User: The target is an HPt domain-containing protein from Gammaproteobacteria.

Target sequence: MHITYWTTPLHRHNSNNSVLSRIAMPIDTAQLQNLINLLGADMLQRVRQSFLEDSEPKIAQLKHAIAERDFAAIEQLSHSLKSASSNLALTELAAELAQLEAQATAHNDADFQRLYDNIESLYVQSVKALSDYF

Starting binder: MKKLKKLLKKVVELLLENKSDDFFQAMGIIFDIYNDVLKNDGKISDETIQKFEEFVDKFVEESSDEESVEAVKDLHDYIKQYAEKKQ

Predicted structure:
């Protein structure tokens, strides 16, 4: 037995894929720089901490809501996470959350697991990229 | 631009300190104001002004934190003057 069952197409391609960080920018760096120019680095770090505290339990709740097919909860959590993600220039994560929100509104559950897996992966990548940016 | 940035930052700071339920909504609107000014020749879009006005009305009615309410009202007064100047 080995741990390769989580291997993506490239080596070390679980949710923390560094290739995605380099090619697909999970952060809109121009938008993030504008936030730094407005708030300063110290305050933006406080906003980042507030985002982590708010978002981490919501990601877990989203998984549960999907398992229960609780469309209203999925819509509400996705909307909230999308808003918070957009504010920190996490544009790829926000885009995936927007898709999940729209599908929950439409009561279309066909892609929920795929979208959640993408969201979880992007969340981990986005948190790391945001930390590395400072 | 200096005064606008100071007022925007003050609102974000106070809402963050108070762990406002509306924090991320408010931050989004604040950043939309700032982005509009940067990208739209110093003008704030009508859509952003409308979102801000709606936020101000709700926040002033519902908030019990006088310092935050004062900061939001100060920003609101400045935005009205700013928007009239820029047309």
């Amino acid at each position: 037995m080995h741990i390769t069952y989580w291997t993506t197409p490239l080596h070390r391609h679980n949710s923390n894929n560094s290739v995605l960080s380099r090619i697909a920018m999970p952060i809109d760096t121009a938008q993030l720089q504008n936030l730094i120019n407005l708030l300063g680095a110290d305050m933006l770090q406080r906003v980042r901490q507030s985002f982590l505290e708010d978002s981490e339990p919501k990601i877990a709740q989203l998984k549960h809501a999907i398992a229960e097919r609780d469309f209203a909860a999925i819509e509400q959590l996705s909307h909230s996470l999308k808003s918070a993600s957009s504010n920190l220039a996490l544009t790829e994560l926000a885009a995936e959350l927007a898709q999940l929100e729209a599908q929950a509104t439409a009561h279309n559950d066909a892609d929920f697991q795929r979208l959640y897996d993408n969201i979880e992966s992007l969340y981990v990548q986005s948190v790391k990229a945001l930390s590395d940016y400072f | 631009m200096k005064k606008l940035k100071k007022l925007l930052k003050k609102v974000v700071e106070l809402l963050l300190e108070n762990k406002s339920d509306d924090f991320f909504q408010a931050m989004g609107i604040i950043f939309d104001i700032y982005n509009d000014v940067l990208k739209n020749d110093g003008k704030i879009s009508d859509e952003t002004i409308q979102k801000f006005e709606e936020f101000v009305d709700k926040f002033v009615e519902e908030s019990s934190d006088e310092e935050s309410v004062e900061a939001v009202k100060d920003l609101h007064d400045y935005i009205k003057q700013y928007a009239e100047k820029k047309q």

None of the binders here has been made or tested; their structures and binding effects are all predictions.

What happens with valine in place of the binder's Tyr34 and phenylalanine in place of its Leu38?

Advisor: Predicted affinity decreases, so the starting design remains the baseline. Val34 keeps tyrosine's contacts with target Asn34 and Leu38 and adds Leu35, while Phe38 reaches target Leu38 as well as Asn34. In the binder's first helix, however, Lys9 loses its hydrogen bond to the target backbone and Val12 leaves target Leu39. Those losses may outweigh the local gains.

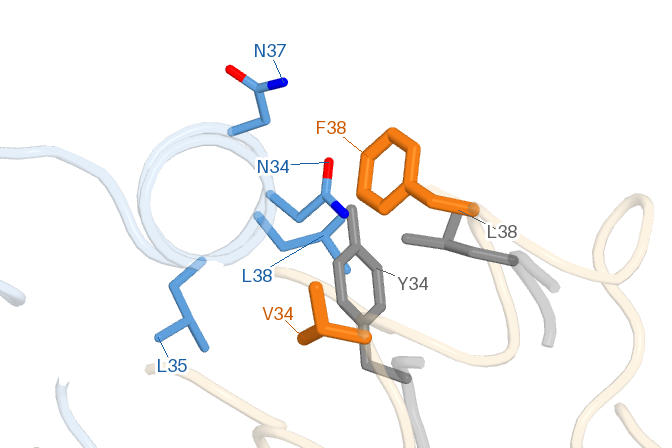
Valine in place of Tyr34 and phenylalanine in place of Leu38 near target Asn34, Leu35 and Leu38, with old side chains gray, new ones orange and target residues blue. The close-ups each come from a single predicted structure, whose polar contacts are dashed; the text goes by what most predictions agree on, which may be fewer bonds.

User: What about arginine in place of the binder's Leu8 and lysine in place of Glu13?

Advisor: This design is predicted to bind more weakly and is set aside. Position 8 still meets target Leu38 and position 13 target Met43, but binder Lys5 slips off target Leu38, and binder Leu38 off target Asn34. Charged arginine may be a poorer neighbor for a target leucine, though the charge reversal at 13 could also matter.

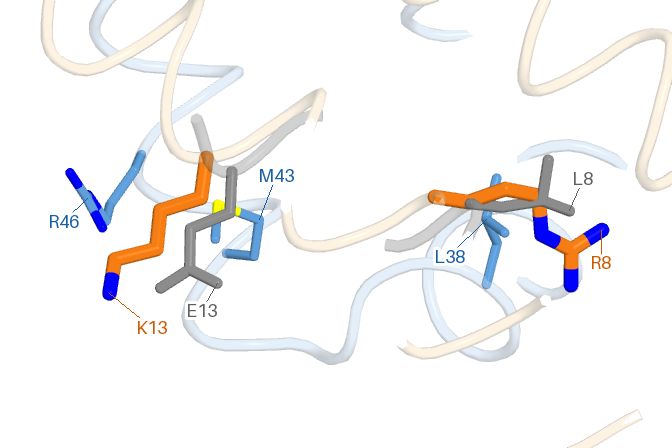
Arginine in place of Leu8 and lysine in place of Glu13, beside target Leu38, Met43 and Arg46.

User: And in the binder's second helix, tryptophan in place of Phe24 with serine in place of Gly28?

Advisor: Predicted affinity increases, and both mutations enter the baseline. Trp24 keeps phenylalanine's contacts with target Phe51 and Ala84, and trades packing against Asp54 for Val47 and Asn87. Both positions retain their backbone hydrogen bonds to target Asn87. The larger ring plausibly covers this partly hydrophobic patch better, but serine's share cannot be separated out.

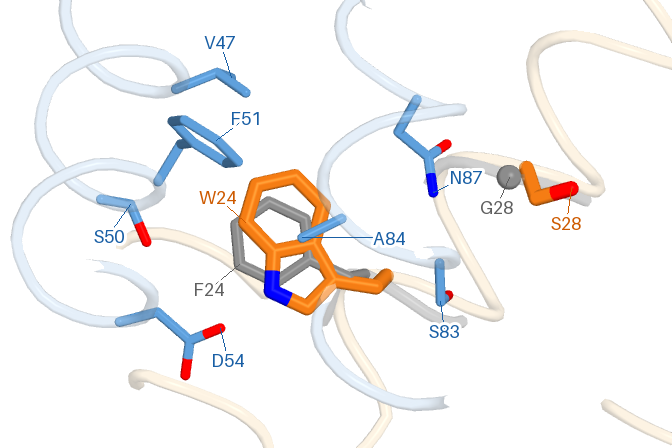
Tryptophan in place of Phe24 and serine in place of Gly28, with target Val47, Phe51, Ala84 and Asn87.

User: How does the binder fare with arginine in place of Lys19 and histidine in place of Trp24?

Advisor: It is less likely to bind, by the model, so neither is kept. In the loop, Arg19 loses lysine's salt bridge to target Glu53. His24 adds a hydrogen bond to target Asn87 but no longer reaches Val47 or Phe51. The lost charge pair, the reduced hydrophobic coverage or both could be responsible.

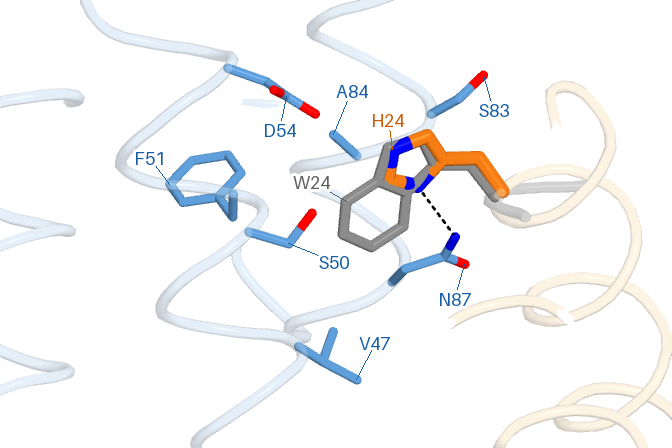
Histidine in place of Trp24, among target Val47, Phe51, Ala84 and Asn87.

User: Suppose the binder has tryptophan in place of both Lys9 and Glu13.

Advisor: Predicted affinity is about the same, and the baseline stays. Like lysine, Trp9 hydrogen-bonds to the backbone of target Leu39 and lies against Leu39 and Met43. Trp13 meets target Met43 as glutamate does. The extra bulk finds no new partner.

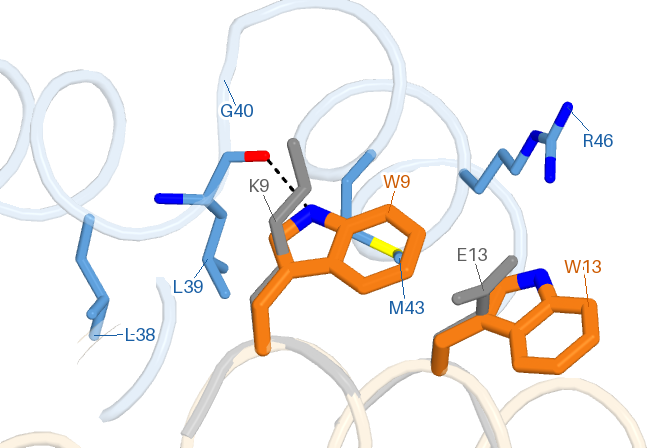
Tryptophan in place of Lys9 and Glu13, near target Leu39 and Met43.

User: The next step puts leucine in place of the binder's Met27 and tyrosine in place of Phe31. What follows?

Advisor: The design is predicted to bind more tightly and becomes the baseline. Tyr31 keeps the ring's contacts with target Gln31, Asn34 and Leu35 and adds a hydrogen bond to Asn34. Leu27 holds on to target Asn87 but gives up methionine's reach to Leu35 and Val47. A ring with a hydroxyl seems suited to the mix of amides and leucine around position 31, although this step does not isolate it.

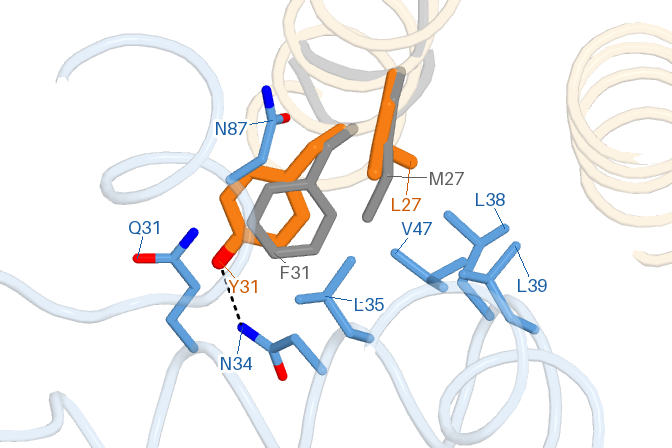
Leucine in place of Met27 and tyrosine in place of Phe31, with target Gln31, Asn34, Leu35 and Asn87.

User: What comes of arginine in place of the binder's Lys9 and tyrosine in place of Leu16?

Advisor: Predicted affinity decreases, and the pair is dropped. Arg9 hydrogen-bonds to the target backbone at Asn37 and Leu38 instead of Leu39. Tyr16 stays against target Arg46 but exchanges Val47 for Met43, which binder positions 9 and 13 no longer touch. Tyrosine may fit beside Val47 less well than leucine does.

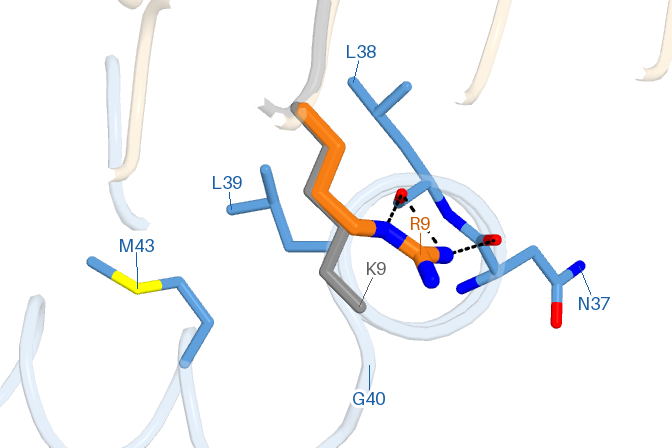
Arginine in place of Lys9, beside target Asn37, Leu38, Leu39 and Met43.

User: And arginine in place of Lys9 again, now with glutamate in place of the binder's Gln25?

Advisor: The model shows essentially no change in binding, so the baseline holds. Arg9 makes the same switch of backbone partners, and position 25 has no lasting target contact with either side chain. This suggests that arginine is tolerated and that Tyr16 is the likelier cause of the previous decrease.

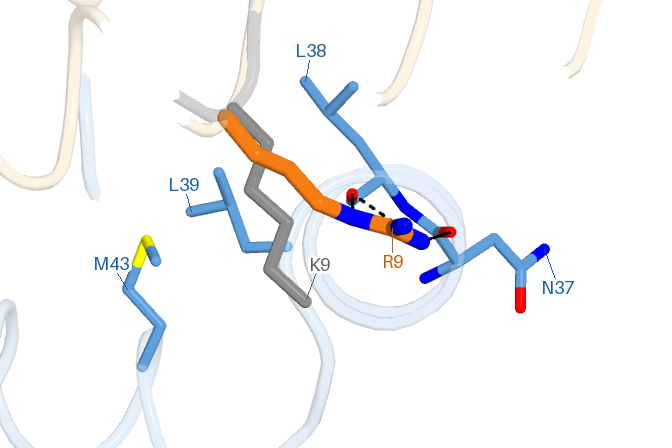
Arginine in place of Lys9, with target Asn37, Leu38 and Leu39.

User: What about valine in place of the binder's Leu8 and lysine in place of Tyr34?

Advisor: Predicted affinity decreases sharply, and neither carries forward. Both positions still touch target Leu38, but binder Lys9 loses its hydrogen bond to the target backbone and its contact with Met43, and binder Tyr31 loses its hydrogen bond to target Asn34. A shorter side chain and a charged one may cradle target Leu38 poorly, unsettling the contacts nearby.

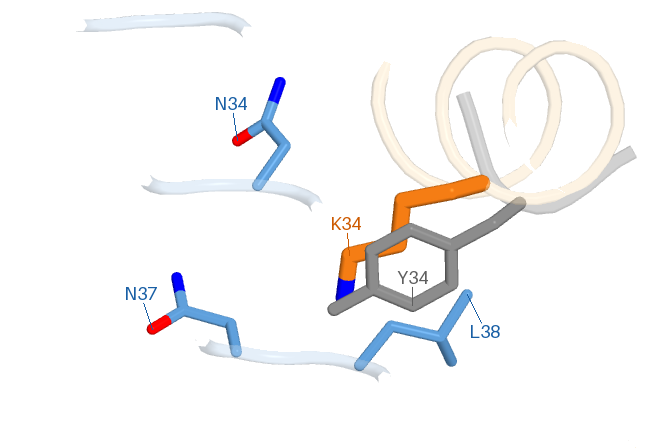
Lysine in place of Tyr34, near target Asn34, Asn37 and Leu38.

User: How does arginine in place of Lys9 do alongside serine in place of the binder's own Glu53?

Advisor: Predicted binding stays roughly level, leaving the baseline as it is. Position 53, in the third helix, makes no consistent target contact before or after. Arg9 again moves its hydrogen bonding from target Leu39 to Asn37 and Leu38, apparently an even trade.

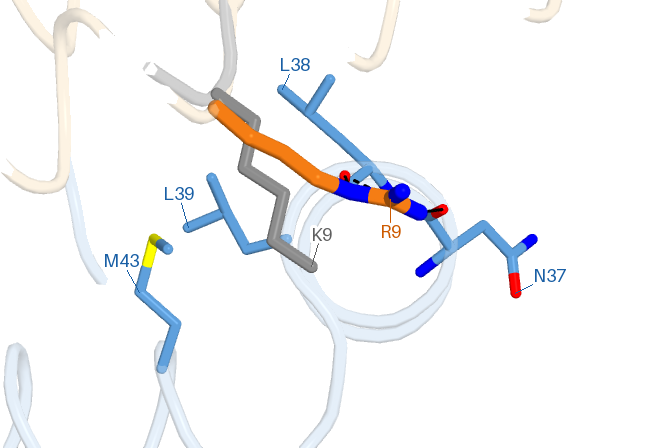
Arginine in place of Lys9, alongside target Asn37, Leu38, Leu39 and Met43.

User: What if the binder has threonine in place of Tyr34 and asparagine in place of Leu38?

Advisor: By the model it is less likely to bind, so both are discarded. Where tyrosine rests against target Asn34 and Leu38, Thr34 only grazes Leu38. Asn38 loses leucine's already faint contact with target Asn34. These small polar side chains probably leave too much of this patch uncovered.

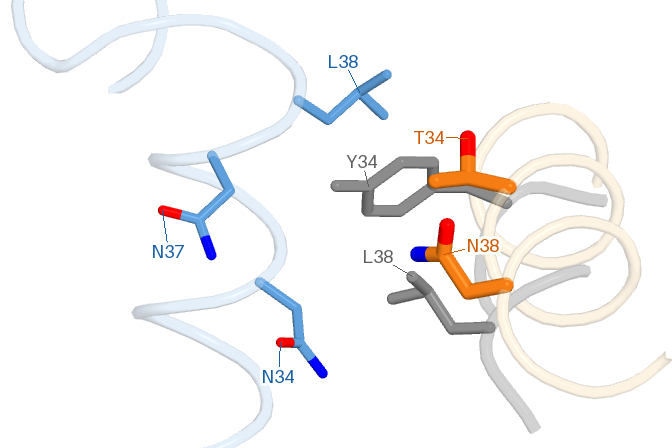
Threonine in place of Tyr34 and asparagine in place of Leu38, near target Asn34 and Leu38.

User: And arginine in place of the binder's Lys19 with tyrosine in place of Phe23?

Advisor: This design is predicted to bind far more weakly and is not kept. Lys19 has no regular partner in this baseline, whereas Arg19 forms a salt bridge with target Glu53, and both new residues hydrogen-bond to target Ser50. Yet Tyr23 gives up target Val47, binder Leu27 leaves target Asn87, and binder Tyr31 loses target Gln31 and its hydrogen bond to Asn34. The new polar contacts seem to come at the expense of the wider fit.

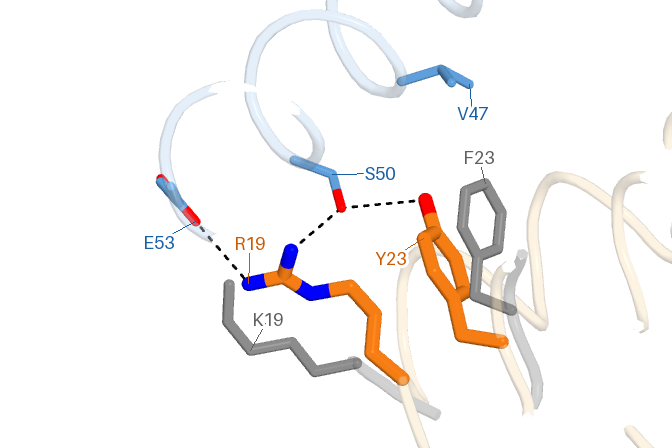
Arginine in place of Lys19 and tyrosine in place of Phe23, with target Val47, Ser50 and Glu53.

User: What about arginine in place of the binder's Glu17 and leucine in place of Phe23?

Advisor: Predicted affinity hardly moves, and the baseline stands. Position 17 only brushes target Arg46 either way. Leu23 loses target Val47 and just skims Ser50, but binder Leu27 picks up Val47, which may compensate.

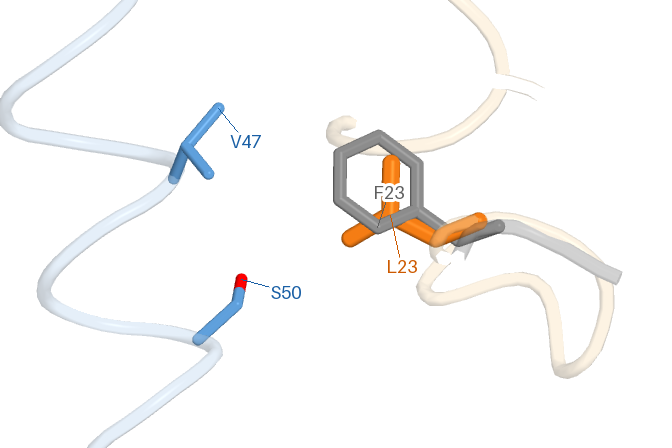
Leucine in place of Phe23, beside target Val47 and Ser50.

User: This step has leucine in place of both Trp24 and Asn35 on the binder. How does it compare?

Advisor: It is about as likely to bind, by the model, so the baseline is unchanged. Leu24 keeps target Ala84 and the backbone hydrogen bond to Asn87. It loses Val47, Phe51 and the hydrogen bond that tryptophan makes to target Asp54 in this baseline. Position 35 stays in glancing contact with target Asn34. The contacts do not explain why these losses cost so little.

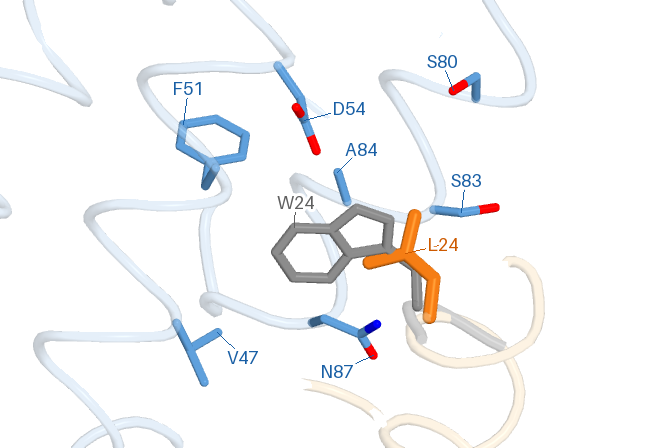
Leucine in place of Trp24, among target Val47, Phe51, Asp54, Ala84 and Asn87.

User: What happens with aspartate in place of the binder's Leu16 and lysine in place of Phe23?

Advisor: Predicted affinity decreases, and both are left behind. Asp16 gains a hydrogen bond to target Ser50 and Lys23 a salt bridge with target Asp54, but both abandon Val47, and binder Val12 loses target Met43. Charged groups are costly to take out of water, so their new bonds may not repay the lost hydrophobic contact.

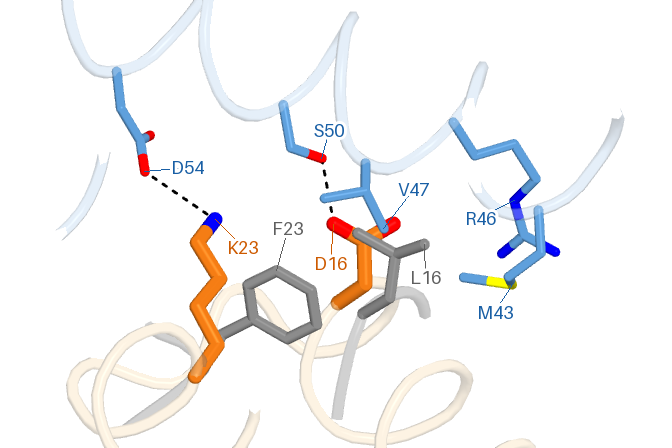
Aspartate in place of Leu16 and lysine in place of Phe23, with target Val47, Ser50 and Asp54.

User: And valine in place of the binder's Lys19, with methionine in place of Leu27?

Advisor: There is no clear change in predicted binding, and the baseline remains. Val19 finds target Ser50, Met27 regains target Val47, and binder Asp21 gains polar contacts with target Lys58 and Ser80. That restoring methionine matters so little hints that Tyr31 drives the earlier gain, though Val19 clouds the comparison.

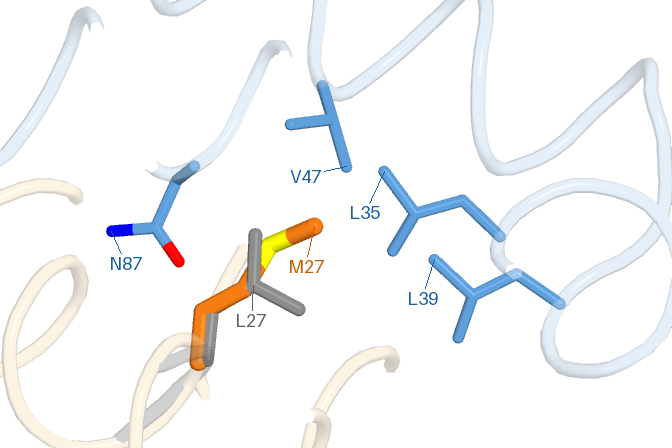
Methionine in place of Leu27, near target Leu35, Leu39, Val47 and Asn87.

User: What about tyrosine in place of the binder's Leu8 and leucine in place of Val12?

Advisor: Predicted affinity decreases greatly, and the pair is rejected. Tyr8 stays against target Leu38 and adds a hydrogen bond to its backbone. Leu12, although larger than valine, now only grazes target Leu39 and Met43. Other contacts rearrange, with binder Lys5 leaving target Leu38 and binder Tyr34 leaving target Asn34. The added bulk may shift how the helices sit.

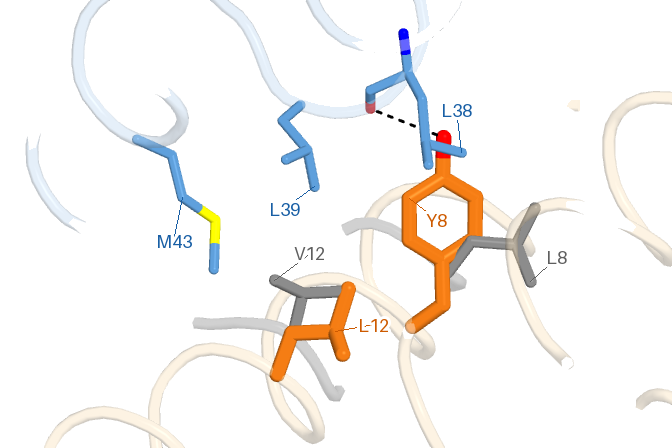
Tyrosine in place of Leu8 and leucine in place of Val12, beside target Leu38, Leu39 and Met43.

User: Which design is best overall?

Advisor: The one carrying Trp24, Leu27, Ser28 and Tyr31. It is predicted to bind more tightly than the start, and its interface is modelled with confidence.

Final binder: MKKLKKLLKKVVELLLENKSDDFWQALSIIYDIYNDVLKNDGKISDETIQKFEEFVDKFVEESSDEESVEAVKDLHDYIKQYAEKKQ

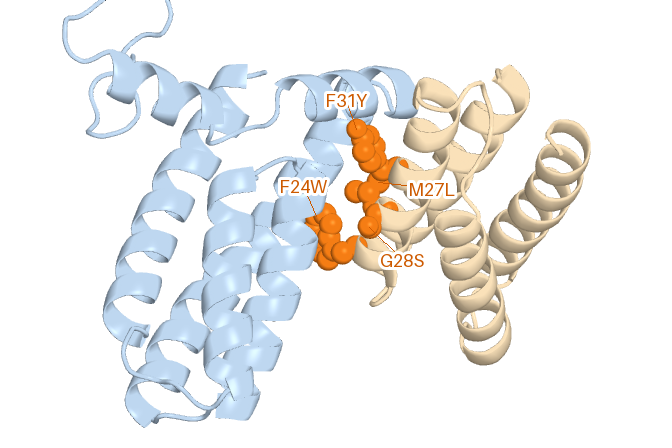
The final complex, with the target pale blue, the binder pale orange and side chains that differ from the start as orange spheres.

User: So what does this target want from a binder?

Advisor: The predictions favor hydrophobic coverage of target Leu38, Leu39, Met43 and Val47, although paired mutations make each position's role an inference. On the binder, that means Leu8 and Tyr34 around target Leu38, a compact Val12 against Leu39 and Met43, and Leu16 and Phe23 against Val47, with leucine tolerated at 23.

They also favor a nonpolar side chain at binder position 24, where tryptophan and leucine fare alike alongside Ser28, and leucine or methionine at 27. Binder Tyr31 offers both a ring and a hydrogen bond to target Asn34, while the binder backbone at 24 and 28 bonds to target Asn87. Binder position 9 accepts lysine, arginine or tryptophan, each able to donate a hydrogen bond to the target backbone.

The predictions argue against giving up the ring at binder position 34, resizing 8 and 12, or putting more polar side chains at 16 and 23. Designs with Arg19 or His24 also fare poorly. Above all, they disfavor gaining a hydrogen bond or salt bridge at the price of existing hydrophobic contact.